Target, a bacterial DUF3127 domain-containing protein: MSLEINGKVVEVMQPVSGNGRNGTWTKQEFVIETQGQYPKKVCFTSWGDRTDVVKNLSPGQDVTVSFDPESREYNGRWYTDLKAWKIEQGGGGRGPMDNPGAAAGEDLPSYELPSGGDAGTDDLPF

Starting minibinder: SPPYMDVTIEAVARDGEEYSATMRVDRRTATPETIIDHMARALRPFGVEPEEVRRAVLRWLREN

Predicted structure:
Amino acid sequence: MSLEINGKVVEVMQPVSGNGRNGTWTKQEFVIETQGQYPKKVCFTSWGDRTDVVKNLSPGQDVTVSFDPESREYNGRWYTDLKAWKIEQGGGGRGPMDNPGAAAGEDLPSYELPSGGDAGTDDLPF
Amino acid sequence: SPPYMDVTIEAVARDGEEYSATMRVDRRTATPETIIDHMARALRPFGVEPEEVRRAVLRWLREN
């Protein structure tokens, strides 16, 4: 089973990097806005080499984000991250996406991660 | 001088392990609140208390 949301990129946040017991890590967040009558903003988190795709996103791009939700408890409060593991350009293929001059369109790199969204198989450095 | 600077915070998680985090900030628009929010969110999965991040950022501002 896969969770996906289509939307338009609104913001690409600055990455944060650091060192911990399992070596270096990098985190980068980005926000999309869903389509429809009541648009919603959704913030996603990417980790590690997955941030390579995120850094190349630009506001206004249509994307489809595959993600896994994960929550952590901290001092009696639950925090939920939406961990992106696949980002596809084209936002659901609406309209004349198959132009003969497809090379003229802006290419958004896509990637797939080997982990399927199981909490025990993500590659976070902790 | 560039309009950006790197902010590095060193923190100790609840299990005693040391972590560091670095974020590039825009000197003209960065605020303590922005820095605290980003770094605390990034360090939280490692068990770093948000108050530790708050104190480190406030110390950095005093020294810079």
């Amino acid at each position: 089973m896969s969770l996906e949301i289509n939307g338009k990129v609104v913001e690409v946040m600055q990455p944060v990097s650091g060192n911990g017991r399992n070596g270096t890590w990098t985190k980068q967040e980005f926000v999309i806005e869903t389509q429809g009558q009541y648009p919603k903003k959704v913030c996603f988190t990417s980790w590690g080499d997955r941030t390579d795709v995120v850094k190349n996103l630009s506001p206004g791009q249509d994307v489809t984000v595959s993600f896994d939700p994960e929550s952590r408890e901290y001092n009696g409060r639950w925090y939920t991250d939406l961990k992106a593991w696949k980002i596809e350009q084209g936002g659901g293929g609406r309209g004349p996406m198959d132009n003969p001059g497809a090379a003229a369109g802006e290419d958004l790199p896509s990637y797939e991660l080997p982990s399927g969204g199981d909490a025990g198989t993500d590659d976070l450095p902790f | 001088s560039p309009p950006y600077m790197d902010v590095t915070i060193e923190a100790v998680a609840r299990d005693g392990e040391e972590y560091s985090a670095t974020m590039r900030v825009d000197r003209r628009t960065a605020t303590p609140e922005t820095i605290i929010d980003h770094m605390a969110r990034a360090l939280r999965p490692f068990g770093v208390e948000p108050e530790e991040v708050r104190r480190a950022v406030l110390r950095w501002l005093r020294e810079n």

All structures and binding outcomes here were predicted by computation, and none was measured in an assay.

## Variant 1: position 48

Tryptophan in place of Val48, in a binder loop, lowered predicted affinity. Neither the starting design nor the variant could be placed reliably on the target, so no contact explained the difference. The starting design remained the incumbent.

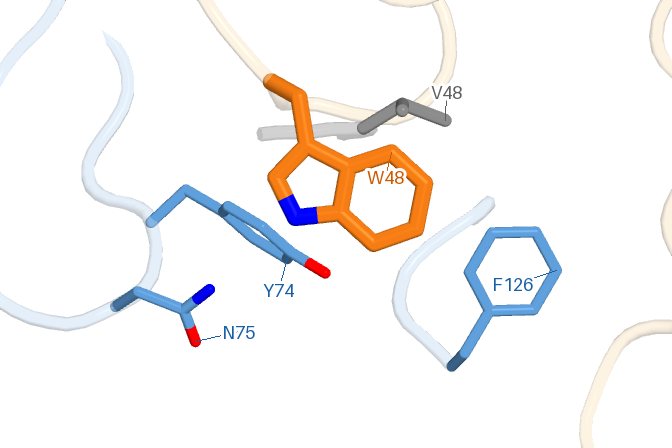
Tryptophan in place of Val48 near target Tyr74, Asn75 and Phe126, with the old binder laid onto the new pose (old side chain gray, new orange, target residues blue). In every panel, a dashed line is a polar contact in that particular model; the text counts only contacts that most of the models share.

## Variant 2: positions 18 and 46

Arginine in place of Glu18, on the binder's second strand, and isoleucine in place of Phe46, on its first helix, were computed to be unfavorable. The pair reversed a charge and removed an aromatic ring, but the binding mode stayed uncertain and neither could be singled out.

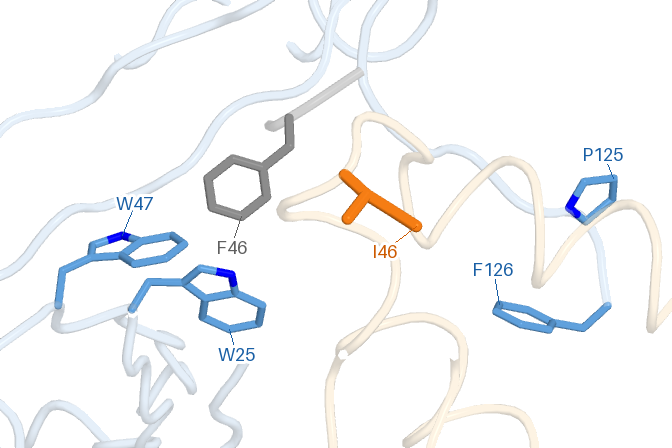
Isoleucine in place of Phe46, with target Trp25, Trp47, Pro125 and Phe126.

## Variant 3: positions 42 and 49

With valine in place of both Ala42, in the first helix, and Glu49, in the following loop, predicted affinity fell. The added hydrophobic surface found no dependable fit on the target.

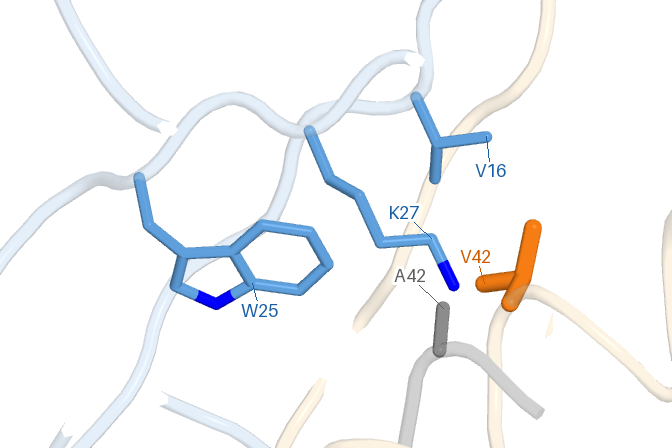
Valine in place of Ala42, with target Val16, Trp25 and Lys27.

## Variant 4: position 20

Histidine in place of Ser20 gave lower predicted affinity. A ring replaced a small hydroxyl side chain on the second strand, but the complex remained too uncertain to interpret.

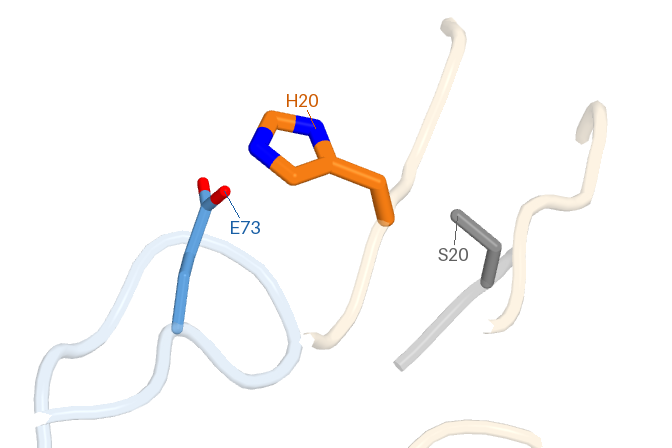
Histidine in place of Ser20 near target Glu73, with the old binder laid onto the new pose.

## Variant 5: positions 22 and 42

Alanine in place of Thr22 and tyrosine in place of Ala42 were together computed to be unfavorable. The strand lost a branched residue and the helix gained bulk, with no trustworthy pose to show which mattered.

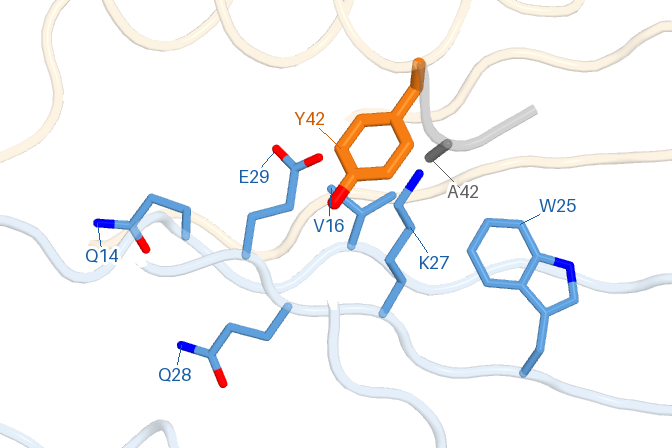
Tyrosine in place of Ala42, with target residues including Val16, Trp25 and Lys27.

## Variant 6: positions 18, 21 and 46

This variant put lysine in place of Glu18, proline in place of Ala21 and glutamate in place of Phe46, and predicted affinity fell. Proline lacks a backbone amide hydrogen and may have disturbed the strand, though no reliable complex supported that inference.

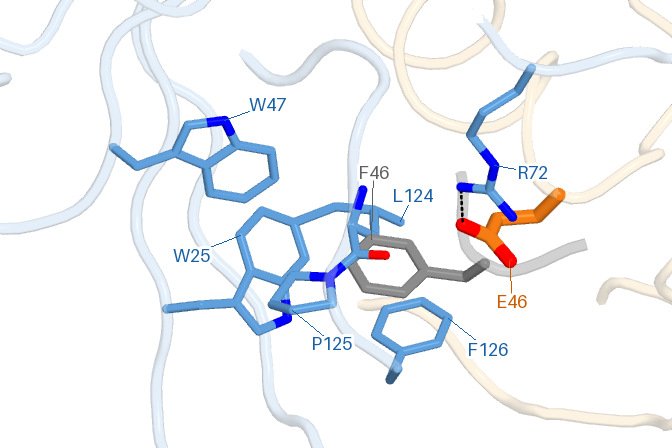
Glutamate in place of Phe46, with target residues including Trp25, Trp47 and Phe126.

## Variant 7: positions 41 and 50

Methionine in place of Arg41 and arginine in place of Pro50 lowered predicted affinity. A positive charge moved from the first helix to the second, and the binder's placement remained unresolved. The starting design was still the incumbent.

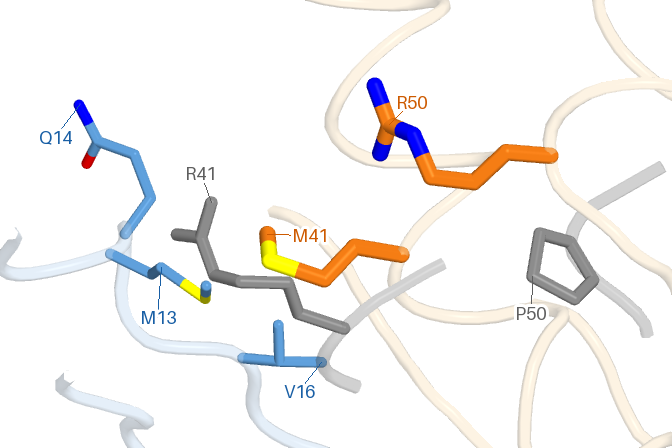
Methionine in place of Arg41 and arginine in place of Pro50, with target Met13, Gln14 and Val16 and the old binder laid onto the new pose.

## Variant 8: position 49

Aspartate in place of Glu49 raised predicted affinity greatly. The binder now took a well-defined pose, with Asp49 resting against target Tyr74. The charge was unchanged, so the shorter side chain may have helped the loop settle beside that ring. This variant became the incumbent.

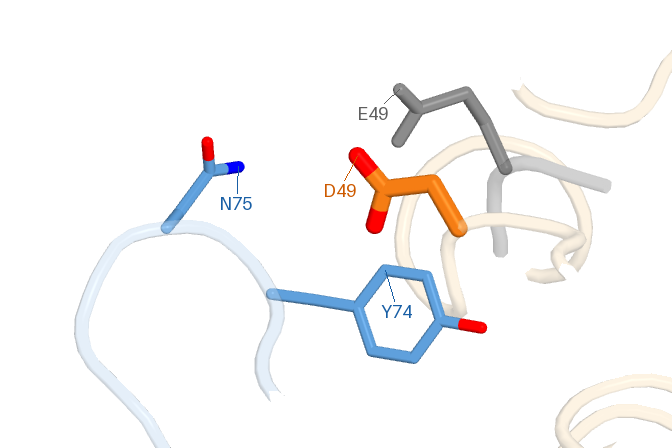
Aspartate in place of Glu49, with target Tyr74 and Asn75.

## Variant 9: positions 14, 20 and 56

With lysine in place of Arg14, threonine in place of Ser20 and arginine in place of Ala56, predicted affinity was higher. Arg14, in a loop, had formed a salt bridge and backbone-directed hydrogen bond with target Glu73 and leaned on Tyr74, whereas lysine held no lasting contact. Thr20 kept serine's hydrogen bonds to the backbone of target Asn19, and position 56 stayed off the interface.

Elsewhere, binder Arg41 gained a hydrogen bond from its backbone to target Lys27, and binder Pro45 met target Phe126. Binder Arg44 lost its hydrogen bond to Tyr74 and salt bridge with Asp81. Threonine's preference for strands may have helped, but no substitution was isolated. All three were carried forward.

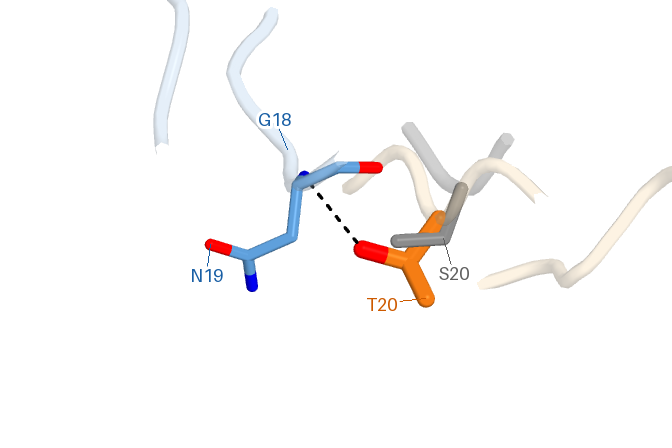
Threonine in place of Ser20, with target Gly18 and Asn19.

## Variant 10: position 60

Phenylalanine in place of Trp60 was computed to be favorable and joined the incumbent. Neither ring, on the second helix, made persistent contact with the target. The contacts left the gain unexplained, though the binder's own packing might have improved.

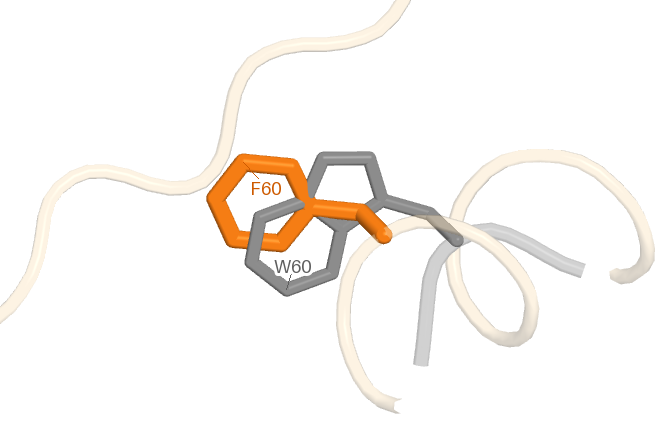
Phenylalanine in place of Trp60, with no target residue close enough to draw.

## Variant 11: position 48

Predicted affinity fell sharply with tyrosine in place of Val48. Valine's backbone had hydrogen-bonded to target Tyr74, and the variant lost its defined pose altogether. Tryptophan had also been unfavorable here, suggesting that this loop position tolerated large rings poorly.

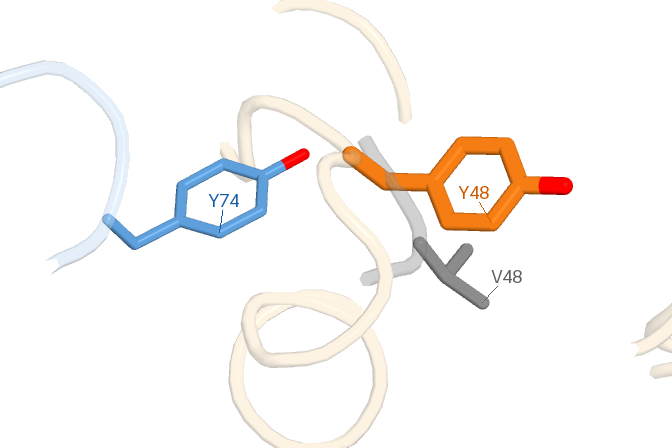
Tyrosine in place of Val48 near target Tyr74, with the variant laid onto the earlier design's pose.

## Variant 12: positions 46 and 47

Tryptophan in place of Phe46 and tyrosine in place of Gly47 gave much lower predicted affinity. Trp46 kept contact with target Trp25 and Pro125 and hydrogen-bonded to the latter's backbone, but lost Phe126. Tyr47 lay against target Tyr74, which glycine had only grazed.

Binder His38 lost its hydrogen bond to the backbone of target Gln14, and binder Lys14 lost a contact it had by then made with Tyr74. The extra bulk may have shifted the helix, or the loop may have needed glycine's flexibility.

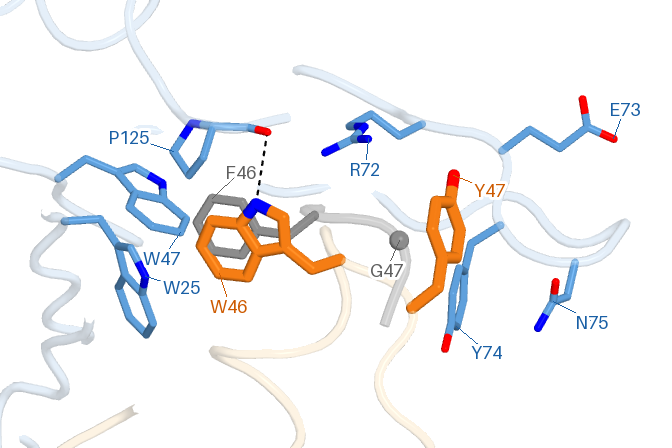
Tryptophan in place of Phe46 and tyrosine in place of Gly47, with target residues including Trp25, Tyr74 and Pro125.

## Variant 13: position 50

Phenylalanine in place of Pro50 left predicted affinity essentially unchanged. Proline's packing against target Tyr74 disappeared, while binder Asp49 gained a hydrogen bond to target Asn75, perhaps in compensation. The incumbent kept proline.

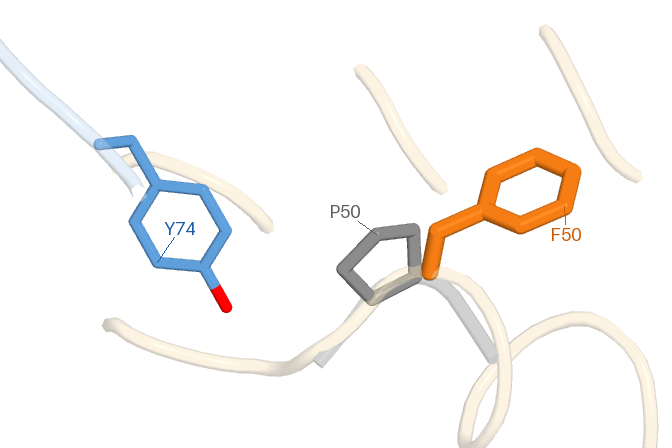
Phenylalanine in place of Pro50, with target Tyr74.

## Variant 14: position 21

Valine in place of Ala21 was computed to be strongly unfavorable. Alanine's methyl group had sat against target Trp25, and with valine the binder had no reliable placement. Valine generally suits strands, so a lack of room beside the indole was the likelier cause.

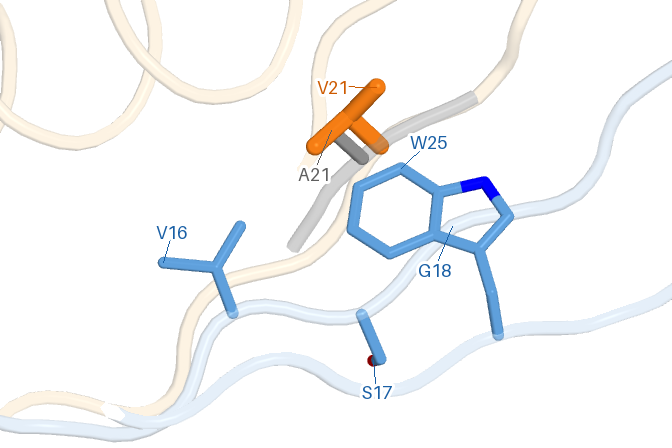
Valine in place of Ala21, with target Val16, Ser17, Gly18 and Trp25.

## Variant 15: positions 24, 41 and 44

Glutamine in place of Arg24, tyrosine in place of Arg41 and methionine in place of Arg44 lowered predicted affinity steeply. Position 24 remained marginal, near target Gln14, and Met44 preserved packing on target Tyr74 and Tyr79.

Tyr41 relieved a like-charge approach to target Lys27, packed against Lys27, Tyr79 and Asp81, and hydrogen-bonded to Asp81. However, it gave up arginine's salt bridge with Glu29 and backbone hydrogen bond to Lys27, and binder His38 again lost target Gln14. These polar losses plausibly outweighed the gains, although the substitutions were not separated.

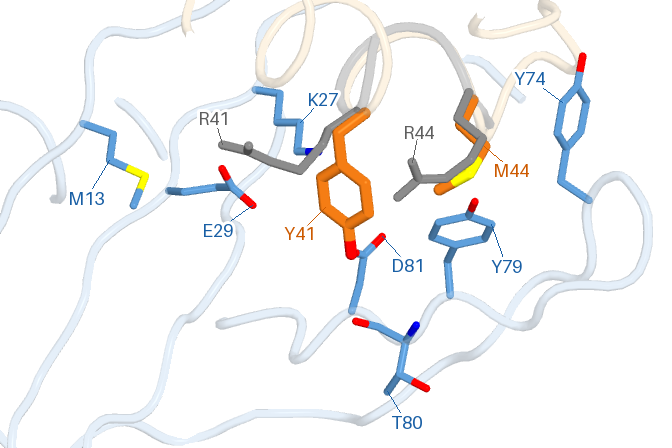
Tyrosine in place of Arg41 and methionine in place of Arg44, with target residues including Lys27, Glu29, Tyr79 and Asp81.

## Variant 16: position 46

With isoleucine alone in place of Phe46, predicted affinity was far lower. Phenylalanine had nestled against target Trp25, Pro125 and Phe126, whereas the variant could not be positioned with confidence. Hydrophobicity alone seemed insufficient, and this aromatic patch probably favored a flat ring.

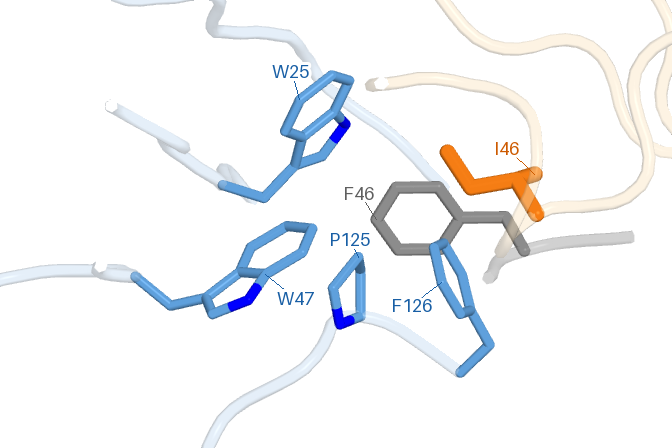
Isoleucine in place of Phe46, with target Trp25, Trp47, Pro125 and Phe126.

## Variant 17: positions 17 and 52

Predicted affinity rose with alanine in place of Glu17 and glutamine in place of Glu52. Alanine, on the second strand, packed against target Arg21 as glutamate had. Position 52 stayed clear of the target, and binder Lys14 lost Tyr74. These contacts did not explain the gain, though shedding negative charge may have suited a target that is acidic overall. Both substitutions entered the incumbent.

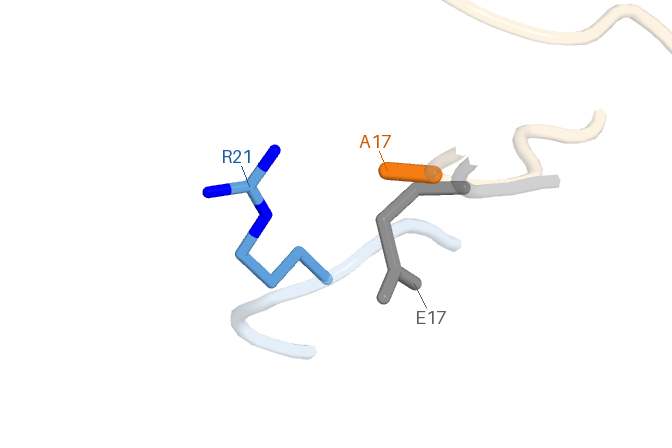
Alanine in place of Glu17, with target Arg21.

## Variant 18: position 18

Glutamine in place of Glu18 made no appreciable difference to predicted affinity. Both residues only brushed target Asn19, Gly20 and Arg21, so removing this peripheral charge apparently mattered little. The incumbent was retained.

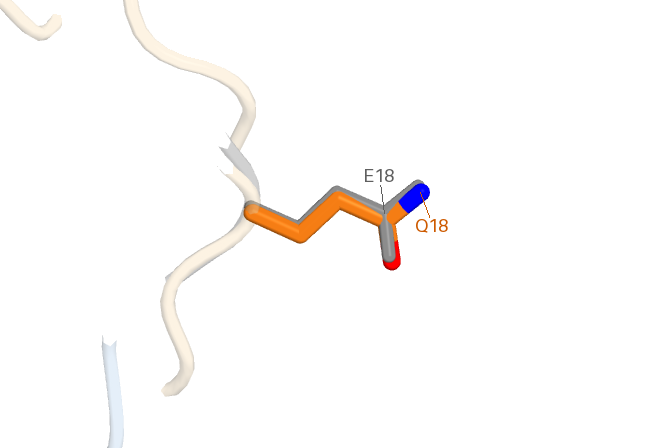
Glutamine in place of Glu18, with no target residue close enough to draw.

## What the predictions favor

Variant 17 was the best design, with a confidently modelled interface and far higher predicted affinity than the start. It carried Lys14, Ala17, Thr20, Asp49, Gln52, Arg56 and Phe60.

Final sequence: SPPYMDVTIEAVAKDGAEYTATMRVDRRTATPETIIDHMARALRPFGVDPEQVRRRVLRFLREN

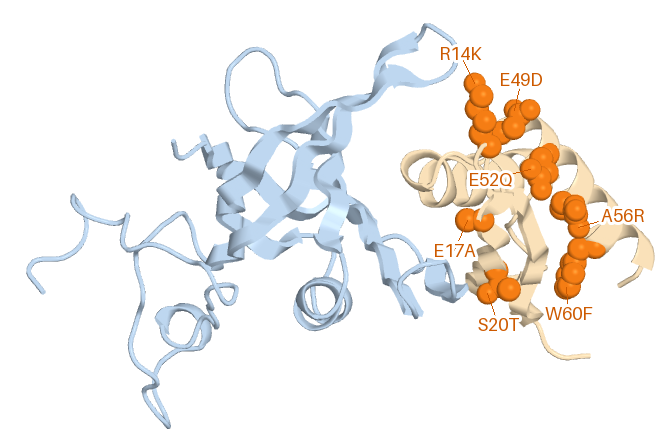
The final complex, with the target pale blue, the binder pale orange and side chains that differ from the start as orange spheres.

The predictions favored a binder strand pairing with the target's, through backbone hydrogen bonds from Thr20 to target Asn19 and Thr22 to target Ser17. Alongside, binder Tyr19 covered target Gly20 and binder Met23 met target Val16. Target Arg21 took a salt bridge from Asp15 and packing from Ala17.

Target Trp25 anchored the hydrophobic patch, contacted by binder Ala21, Ala42, Leu43 and Phe46. The models favored a small side chain at 21 and phenylalanine at 46, which in the final design joined Pro45 against target Trp47. On the same helix, binder His38 hydrogen-bonded to the backbone of target Gln14, and Arg41 supplied a positive charge for target Glu29, though neither was tested alone.

Target Tyr74 was met by binder Arg44, Asp49 and Pro50. The short aspartate at 49 was the clearest single gain, while proline at 50 was replaceable. The predictions argued against valine at 21, isoleucine at 46, large rings at 48, enlarging 46 and 47 together, and replacing the arginines at 24, 41 and 44 together.